# Side-chain swaps in a minibinder against a bacterial peroxiredoxin

The starting design is a helical minibinder of 84 residues, modelled against a bacterial thioredoxin-dependent peroxiredoxin, an enzyme that reduces peroxides. All structures and outcomes here are predictions, with no binding measurements behind them.

Target sequence: MNKLKIGDLAPYFSLLNQHNEQISLQDFQGKKVLVYFYPKALTPGCTTQACQLRDNKTKFDNLNIIILGISPDSPSKLTNFMQKKNLNFILLSDEDHNVAEQFGVWGEKKFMGKTYNGIHRISFLIDETGKIEYIFEKFKTKDHHQVVLDYLNQ

Starting binder: GVHITYADFERNYPRMDADDLRRSAEMYRYYTRRYSPRELRGKLREAQRLFREAERTAENDDVYLFSPRLVRALILYFRERRLQ

Structure prediction before any mutation:
């Protein structure tokens, strides 16, 4: 199974957002897109990560960066997440984890000796032409936003 | 013995939807096949500890996601056995 690399075309996707509207990656041609994957809305880490992106949205806007958060949550759960945490960016529903699989972030994990499949918390910066510009794999939930901004400002 | 009530569960763990309840049954089958009741009490305590740690640190959401499923499954397991 091939991992995505810098320079690869990002996998195509078209997913429902928190408003039940169809959003595709092609909708954002001409802009850089931060695609980040998280396991479940309203859990402590996912909330911390999303709230930090929310609080720094102006910095991403000034850099002309689109933020897309992708999780296996249903659109209605994403609506609830947005409303409860006052989120100000696009959340996308990947209920069958097909997009996560295409990005190579759906894989084996362990819990107390039991193997399961789940989301690895990895983010992708996609350039204006739809190619992978950078892959963010190592960060804490509380500083993910800053790791991305540090890359963008260097 | 040592038994976690449903009220204790609700205070300490997030409410679970239908998908989480189905996954609780999967956890029930997996752990109850492999471990004795004494060992399962240990697993219950470990799952509760991991859940509280994940809430405190905000870094291990996968543990937060799956510990409630195991705790729910084991509460049901011990509840059913207590009547025998």
């Amino acid at each position: 199974m091939n991992k995505l690399k810098i320079g690869d075309l990002a996998p195509y996707f078209s997913l429902l957002n928190q408003h039940n509207e169809q959003i595709s990656l092609q909708d954002f041609q001409g802009k850089k897109v931060l695609v980040y994957f998280y396991p479940k809305a309203l859990t402590p880490g996912c909330t911390t990560q999303a709230c930090q992106l929310r609080d720094n949205k102006t910095k991403f806007d000034n850099l002309n960066i689109i933020i897309l958060g992708i999780s296996p949550d249903s659109p209605s759960k994403l609506t609830n997440f947005m409303q409860k945490k006052n989120l100000n960016f696009i959340l996308l529903s990947d209920e069958d984890h097909n997009v996560a699989e295409q990005f190579g972030v759906w894989g084996e994990k362990k819990f107390m000796g039991k193997t399961y499949n789940g989301i690895h918390r990895i983010s992708f910066l996609i350039d204006e032409t739809g190619k992978i510009e950078y892959i963010f794999e190592k960060f804490k939930t509380k500083d993910h936003h800053q790791v991305v901004l540090d890359y963008l400002n260097q | 013995g040592v038994h976690i009530t449903y009220a204790d569960f609700e205070r300490n763990y997030p409410r679970m939807d239908a998908d989480d309840l189905r996954r609780s049954a999967e956890m029930y089958r997996y752990y109850t096949r492999r471990y004795s009741p004494r060992e399962l009490r240990g697993k219950l305590r470990e799952a509760q500890r991991l859940f509280r740690e994940a809430e405190r640190t905000a870094e291990n959401d996968d543990v937060y996601l799956f510990s409630p499923r195991l705790v729910r499954a084991l509460i049901l397991y011990f509840r059913e056995r207590r009547l025998q």

Binder helix 4 lies between two parts of the target: the stretch from K40 to C46, where a loop runs into a helix, and the strand residues K109, F111 and Y116. Binder helices 2 and 3 meet the target around M112 and K114. A binder loop reaches target K140 and T141, while binder D17 and D20 pair with target K77 and K40, respectively.

Each trial is compared with the parent sequence, meaning the best design so far. Every swap is in the binder.

## Trial 1: Y30→Q

Y30, in helix 2, rests against target K114. With glutamine in its place, predicted affinity falls sharply. The variant has no reliable bound pose. A flat ring probably covers the lysine's hydrocarbon stem better than a flexible polar side chain can.

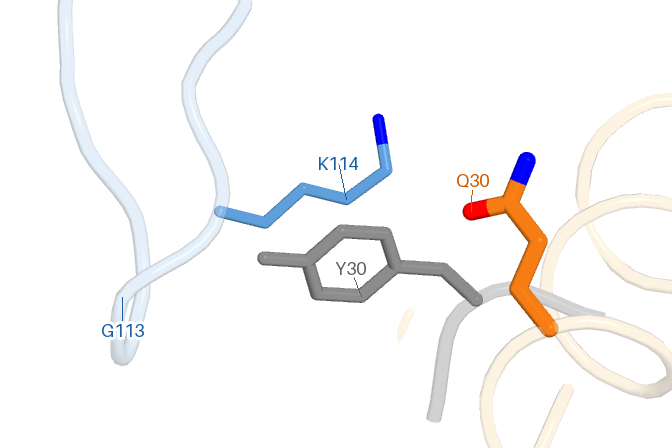
Y30→Q overlaid on the parent's pose near target G113 and K114, with the old side chain gray, the new one orange and target residues blue. Here and below, any dashes link polar atoms that lie close in one sampled model; the text follows the consensus of the predictions, so the two can differ.

## Trial 2: S67→F

S67, in helix 4, has no consistent contact with the target. Phenylalanine is predicted to be tolerated, with no clear gain, and the parent sequence stays. The new ring only grazes target F111, so it likely buries too little surface to matter.

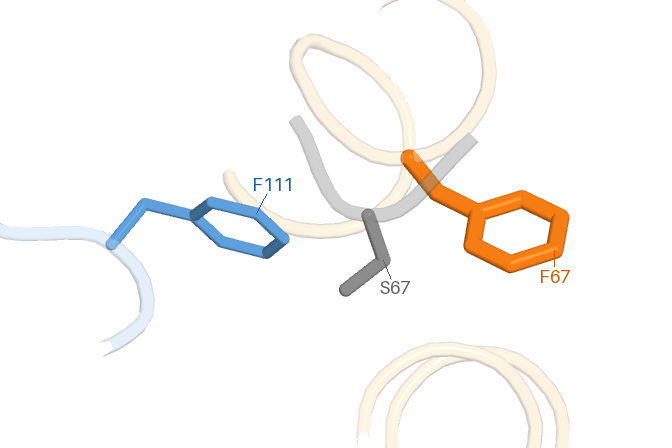
S67→F beside target F111.

## Trial 3: R69→E

This swap reverses the charge of R69, a helix 4 residue without a regular partner on the target. It is computed to be strongly unfavorable. The binder can no longer be placed with confidence, and the contacts do not explain why. The arginine may support the binder's own fold or charge balance.

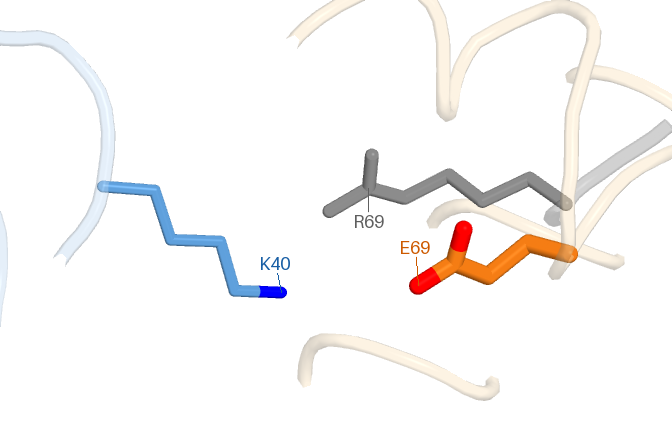
R69→E overlaid on the parent's pose near target K40.

## Trial 4: Y31→A + E46→L + E59→Q + F66→V

Y31 hydrogen-bonds to the backbone of target F111 and M112, and E46 leans on target M112. E59 touches target K140 and hydrogen-bonds to target T141, while F66 lies against target F111 and Y116. Together the swaps are expected to reduce affinity greatly. No dependable complex emerges. Trimming aromatic side chains plausibly weakens the hold around target F111, though no single swap can be blamed.

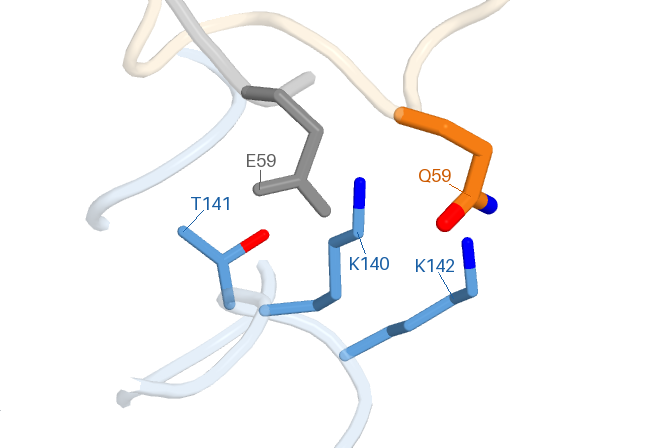
E59→Q overlaid on the parent's pose near target K140, T141 and K142.

## Trial 5: M27→E + E46→W + A54→E + L65→T

M27 contacts target K114, E46 meets target M112, A54 brushes target P44, and L65 lies along target K40. Predicted affinity decreases steeply, and the binding pose becomes uncertain. Lost nonpolar contact with the lysine stems or crowding by tryptophan could contribute, but their effects cannot be separated.

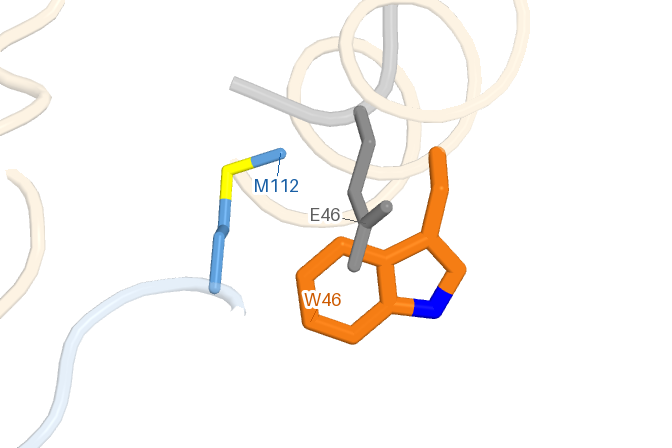
E46→W overlaid on the parent's pose near target M112.

## Trial 6: E46→P

E46 sits within helix 3, against target M112. Proline here is predicted to be damaging. The model settles on no clear pose. Proline lacks the backbone NH needed for helical hydrogen bonding, so it probably distorts the helix facing that methionine.

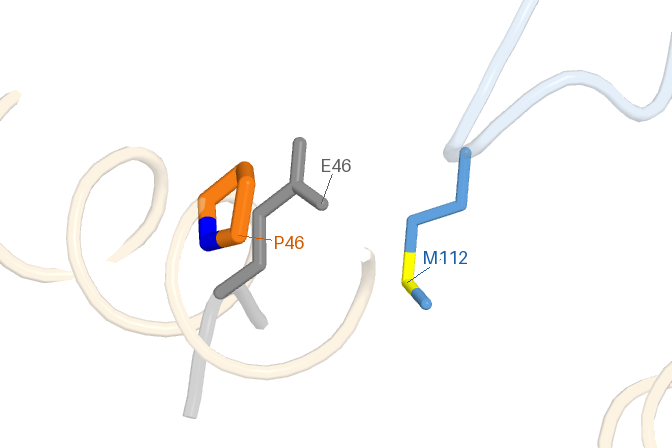
E46→P beside target M112.

## Trial 7: D61→H

D61, in helix 4, nestles against target T43 through C46. It hydrogen-bonds to target T43 and the backbone of target G45 and C46, and forms a salt bridge with target R121. Histidine makes predicted affinity fall far below that of the parent sequence, leaving no trustworthy pose. A small carboxylate suits the exposed backbone NH groups at the start of a helix, especially beside an arginine. The bulkier, mostly neutral histidine likely matches neither feature.

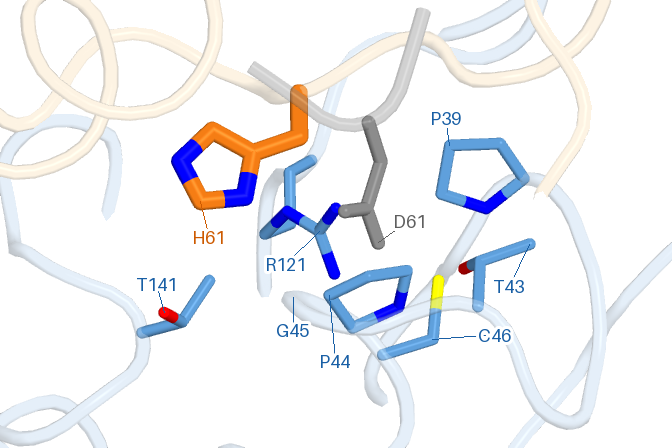
D61→H among target T43, P44, G45, C46 and R121.

## Trial 8: L50→Y + A54→Y + F66→V + L70→A

L50 presses on target M112, A54 skims target P44, and F66 contacts target F111 and Y116. L70 has no persistent target contact. The combination is computed to be highly unfavorable, with no well-defined complex. Enlarging side chains on helix 3 while shrinking those on helix 4 may upset how the helices fit together.

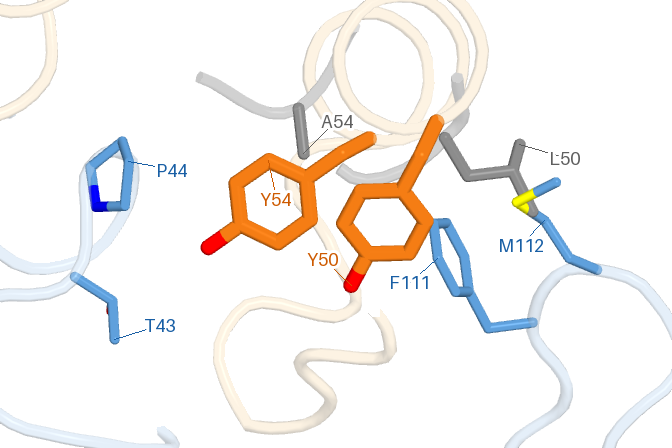
L50→Y + A54→Y near target T43, P44, F111 and M112.

## Trial 9: D62→L

D62, in helix 4, forms a salt bridge with target K109 and touches target Y116. Leucine is expected to reduce affinity severely. Its new contacts cannot be read because the pose is unreliable. Leucine is branched like aspartate but uncharged, which points to the lost salt bridge as a likely cause.

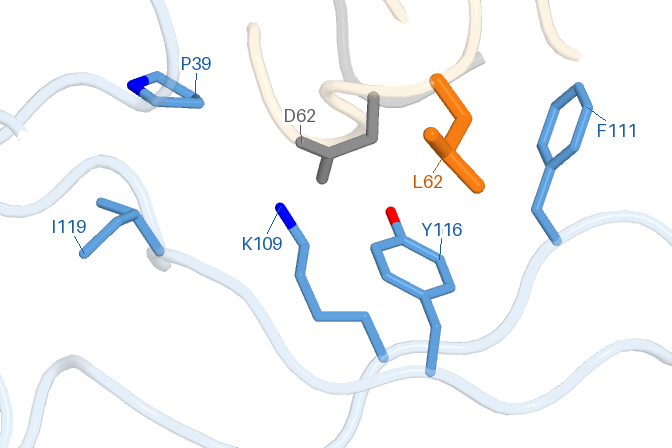
D62→L near target K109, F111 and Y116.

## Trial 10: D62→F

The same aspartate, between target K109 and Y116, now becomes phenylalanine. Predicted affinity again decreases by a wide margin, and no convincing pose forms. Despite the aromatic neighbors on the target, both hydrophobic replacements fare badly, suggesting that this site prefers a small acidic group.

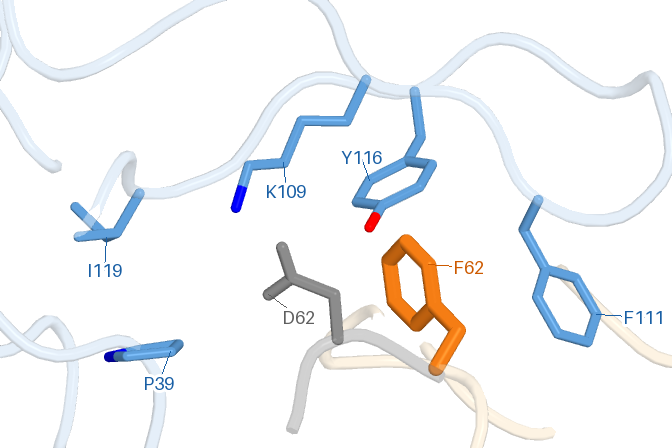
D62→F overlaid on the parent's pose near target K109, F111 and Y116.

## Trial 11: E55→A

E55, in helix 3, makes only glancing contact with target P44. With alanine, predicted affinity rises sharply, and E55→A enters the parent sequence. A55 still just brushes the proline, while binder L65 gains contact with target T43. These small changes hardly explain so large an effect. Alanine may stabilize the helix, or spare a charge from being partly buried as the binder approaches.

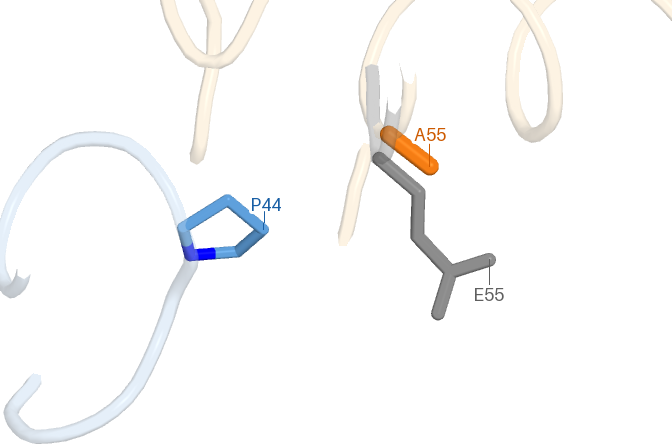
E55→A beside target P44.

## Trial 12: Y30→F + F51→A + A58→G + F66→Q

Y30 rests on target K114, and F51 has no lasting target contact. Loop residue A58 touches target P44 and hydrogen-bonds through its backbone to target T141. F66 meets target F111 and Y116. The set is predicted to be advantageous, and all four swaps are carried forward.

F30 lies against target G113 and K114, consistent with the ring mattering more than the hydroxyl. A51 stays out of contact, G58 grazes target P44 and G45, and Q66 still reaches target F111 and Y116. Binder E59 loses its contact with target K140 and its hydrogen bonds to target T141, so these appear dispensable here. Which swap supplies the gain is unresolved.

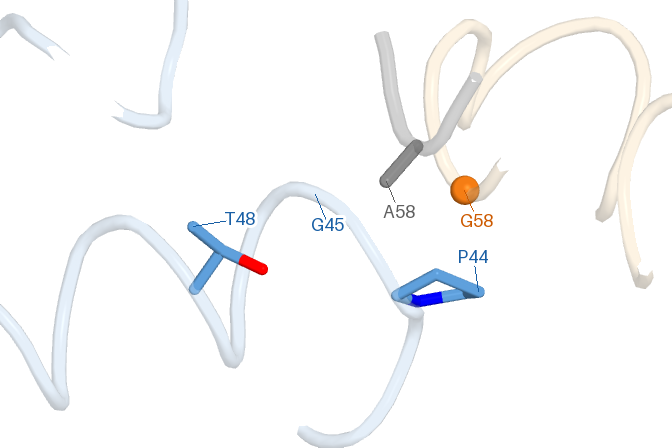
A58→G near target P44, G45 and T48.

## Trial 13: D61→Y

In the updated parent sequence, D61 keeps its hydrogen bonds to target T43, G45 and C46 and its salt bridge with target R121. Tyrosine is computed to be unfavorable. Y61 lies against target P39, K40 and T43 without those polar interactions. Elsewhere, binder E59 regains a hydrogen bond to target T141, and binder D62 touches and hydrogen-bonds to target Y116. These additions apparently cannot make up for the missing carboxylate.

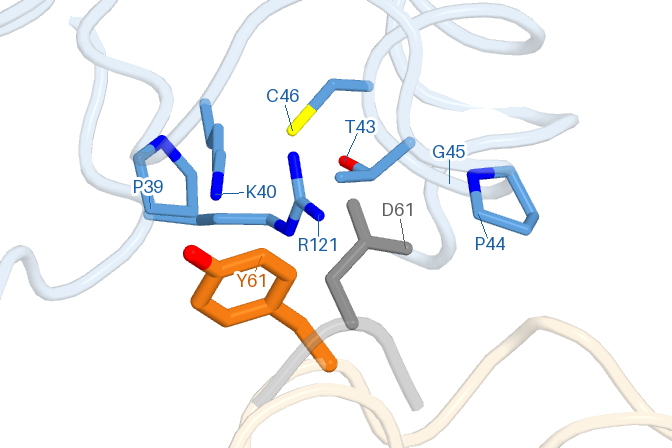
D61→Y among target P39, K40, T43, G45, C46 and R121.

## Trial 14: D20→N

D20, in helix 2, forms a salt bridge with target K40. Asparagine leaves predicted affinity essentially unchanged, and the parent sequence keeps aspartate. N20 has no stable target contact. The bridge probably contributes little, as is common for charge pairs exposed to water.

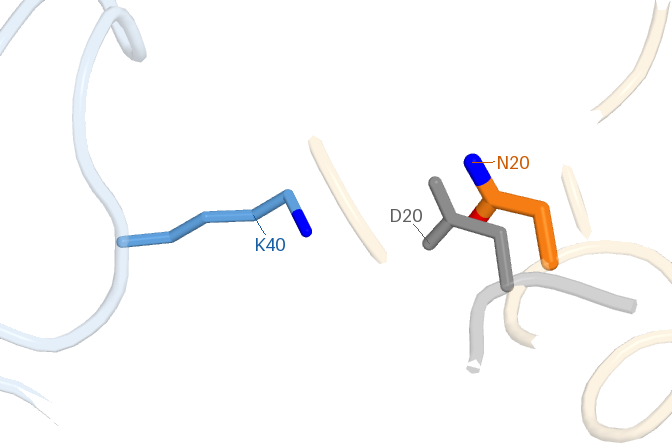
D20→N beside target K40.

## Trial 15: F30→D + Y31→D + D61→N + S67→W

F30 covers target G113 and K114. Y31 bonds to the backbone of target F111 and M112 and also touches target K114. D61 holds its polar network around target G45, and S67 now contacts target F111. These swaps are predicted to be very damaging, and the bound arrangement is unresolved. Removing the helix 2 rings along with the charge at position 61 likely weakens both sides of the interface at once.

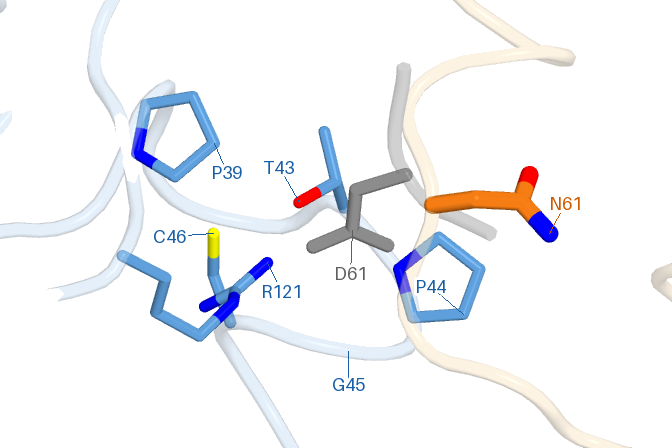
D61→N overlaid on the parent's pose near target T43, G45, C46 and R121.

## Trial 16: Y31→V

From helix 2, Y31 lies against target M112 and K114 and hydrogen-bonds to the backbone of target F111 and M112. Predicted affinity falls with valine. V31 makes no sustained target contact, although binder M27 picks up contact with target K114. Valine seems too short to span the gap, and it has no hydroxyl to offer the target backbone.

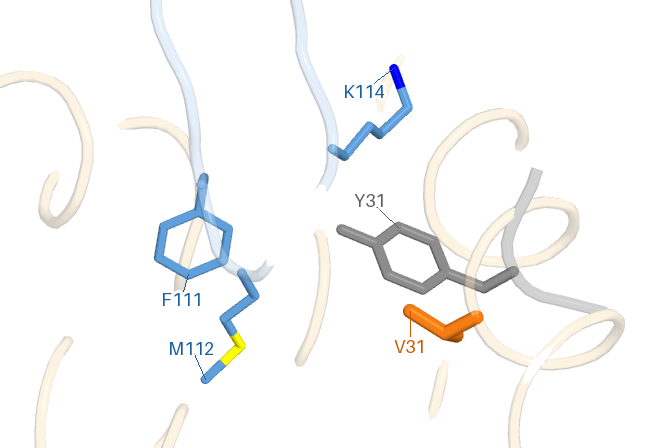
Y31→V near target F111, M112 and K114.

## Trial 17: E46→R + L50→I + D61→H + L70→T

E46 touches target M112, while L50 and L70 both now sit against target F111 and M112. D61 engages target T43, G45, C46 and R121. A large decrease in predicted affinity follows, with no credible pose. D61→H was very damaging alone in an earlier parent and may suffice here, though disturbed packing around target M112 could add to the cost.

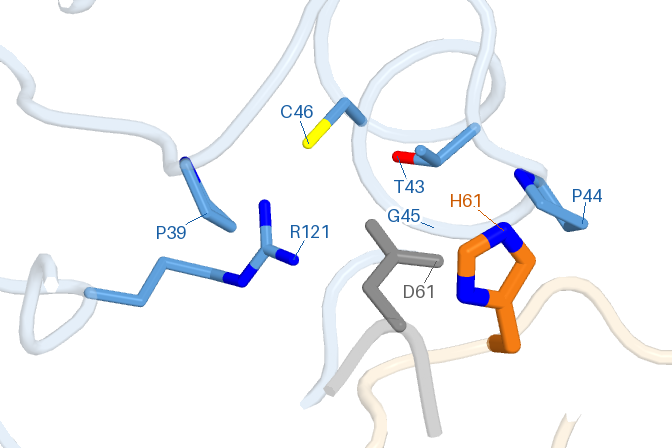
D61→H overlaid on the parent's pose near target T43, G45, C46 and R121.

## Trial 18: K43→I

Binder K43, in helix 3, lies against target M112. Isoleucine is expected to enhance affinity, and the swap joins the parent sequence. I43 only skims the methionine, but binder D17 gains packing against target K77, and binder R23 gains a hydrogen bond to the backbone of target N117. The benefit may therefore be indirect, arising from a small shift in how the binder sits.

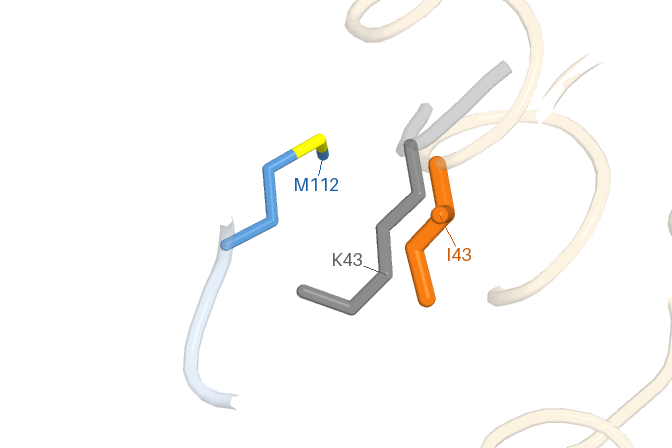
K43→I beside target M112.

## The resulting design

The best design overall comes from trial 18 and carries Y30→F + K43→I + F51→A + E55→A + A58→G + F66→Q. Its predicted affinity is far above that of the start, and its interface is modelled with confidence.

Final binder: GVHITYADFERNYPRMDADDLRRSAEMYRFYTRRYSPRELRGILREAQRLAREAARTGENDDVYLQSPRLVRALILYFRERRLQ

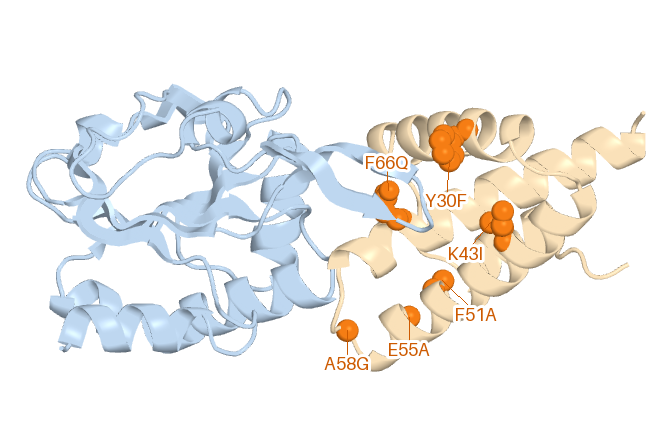
The whole final complex, with the target pale blue, the binder pale orange and side chains that differ from the start as orange spheres.

## What this target wants from a binder

The predictions favor a pair of aspartates on binder helix 4. D61 meets the start of the target helix at G45 and C46, along with target T43 and R121, while D62 pairs with target K109. Beside them, binder Y64 and L65 cover target K40, T43 and P44.

Around target F111 to K114, the predictions favor an aromatic ring at binder position 30 and a tyrosine at 31 that can reach the target backbone. Binder L50 and L70 supply nonpolar contact with target F111 and M112, though neither is varied alone. Glutamine can serve at binder position 66, at least alongside its companion swaps.

At the binder's margins, alanine is favored over glutamate at 55 and isoleucine over lysine at 43, although both make little direct contact. The charge at binder position 20 appears optional, and a ring at 67 brings no computed gain.

The predictions argue against histidine or tyrosine at binder position 61, hydrophobic residues at 62, loss of the rings at 30 or 31, and proline at 46. They also disfavor reversing the charge of binder R69, so a residue without a steady target contact is not necessarily free to change.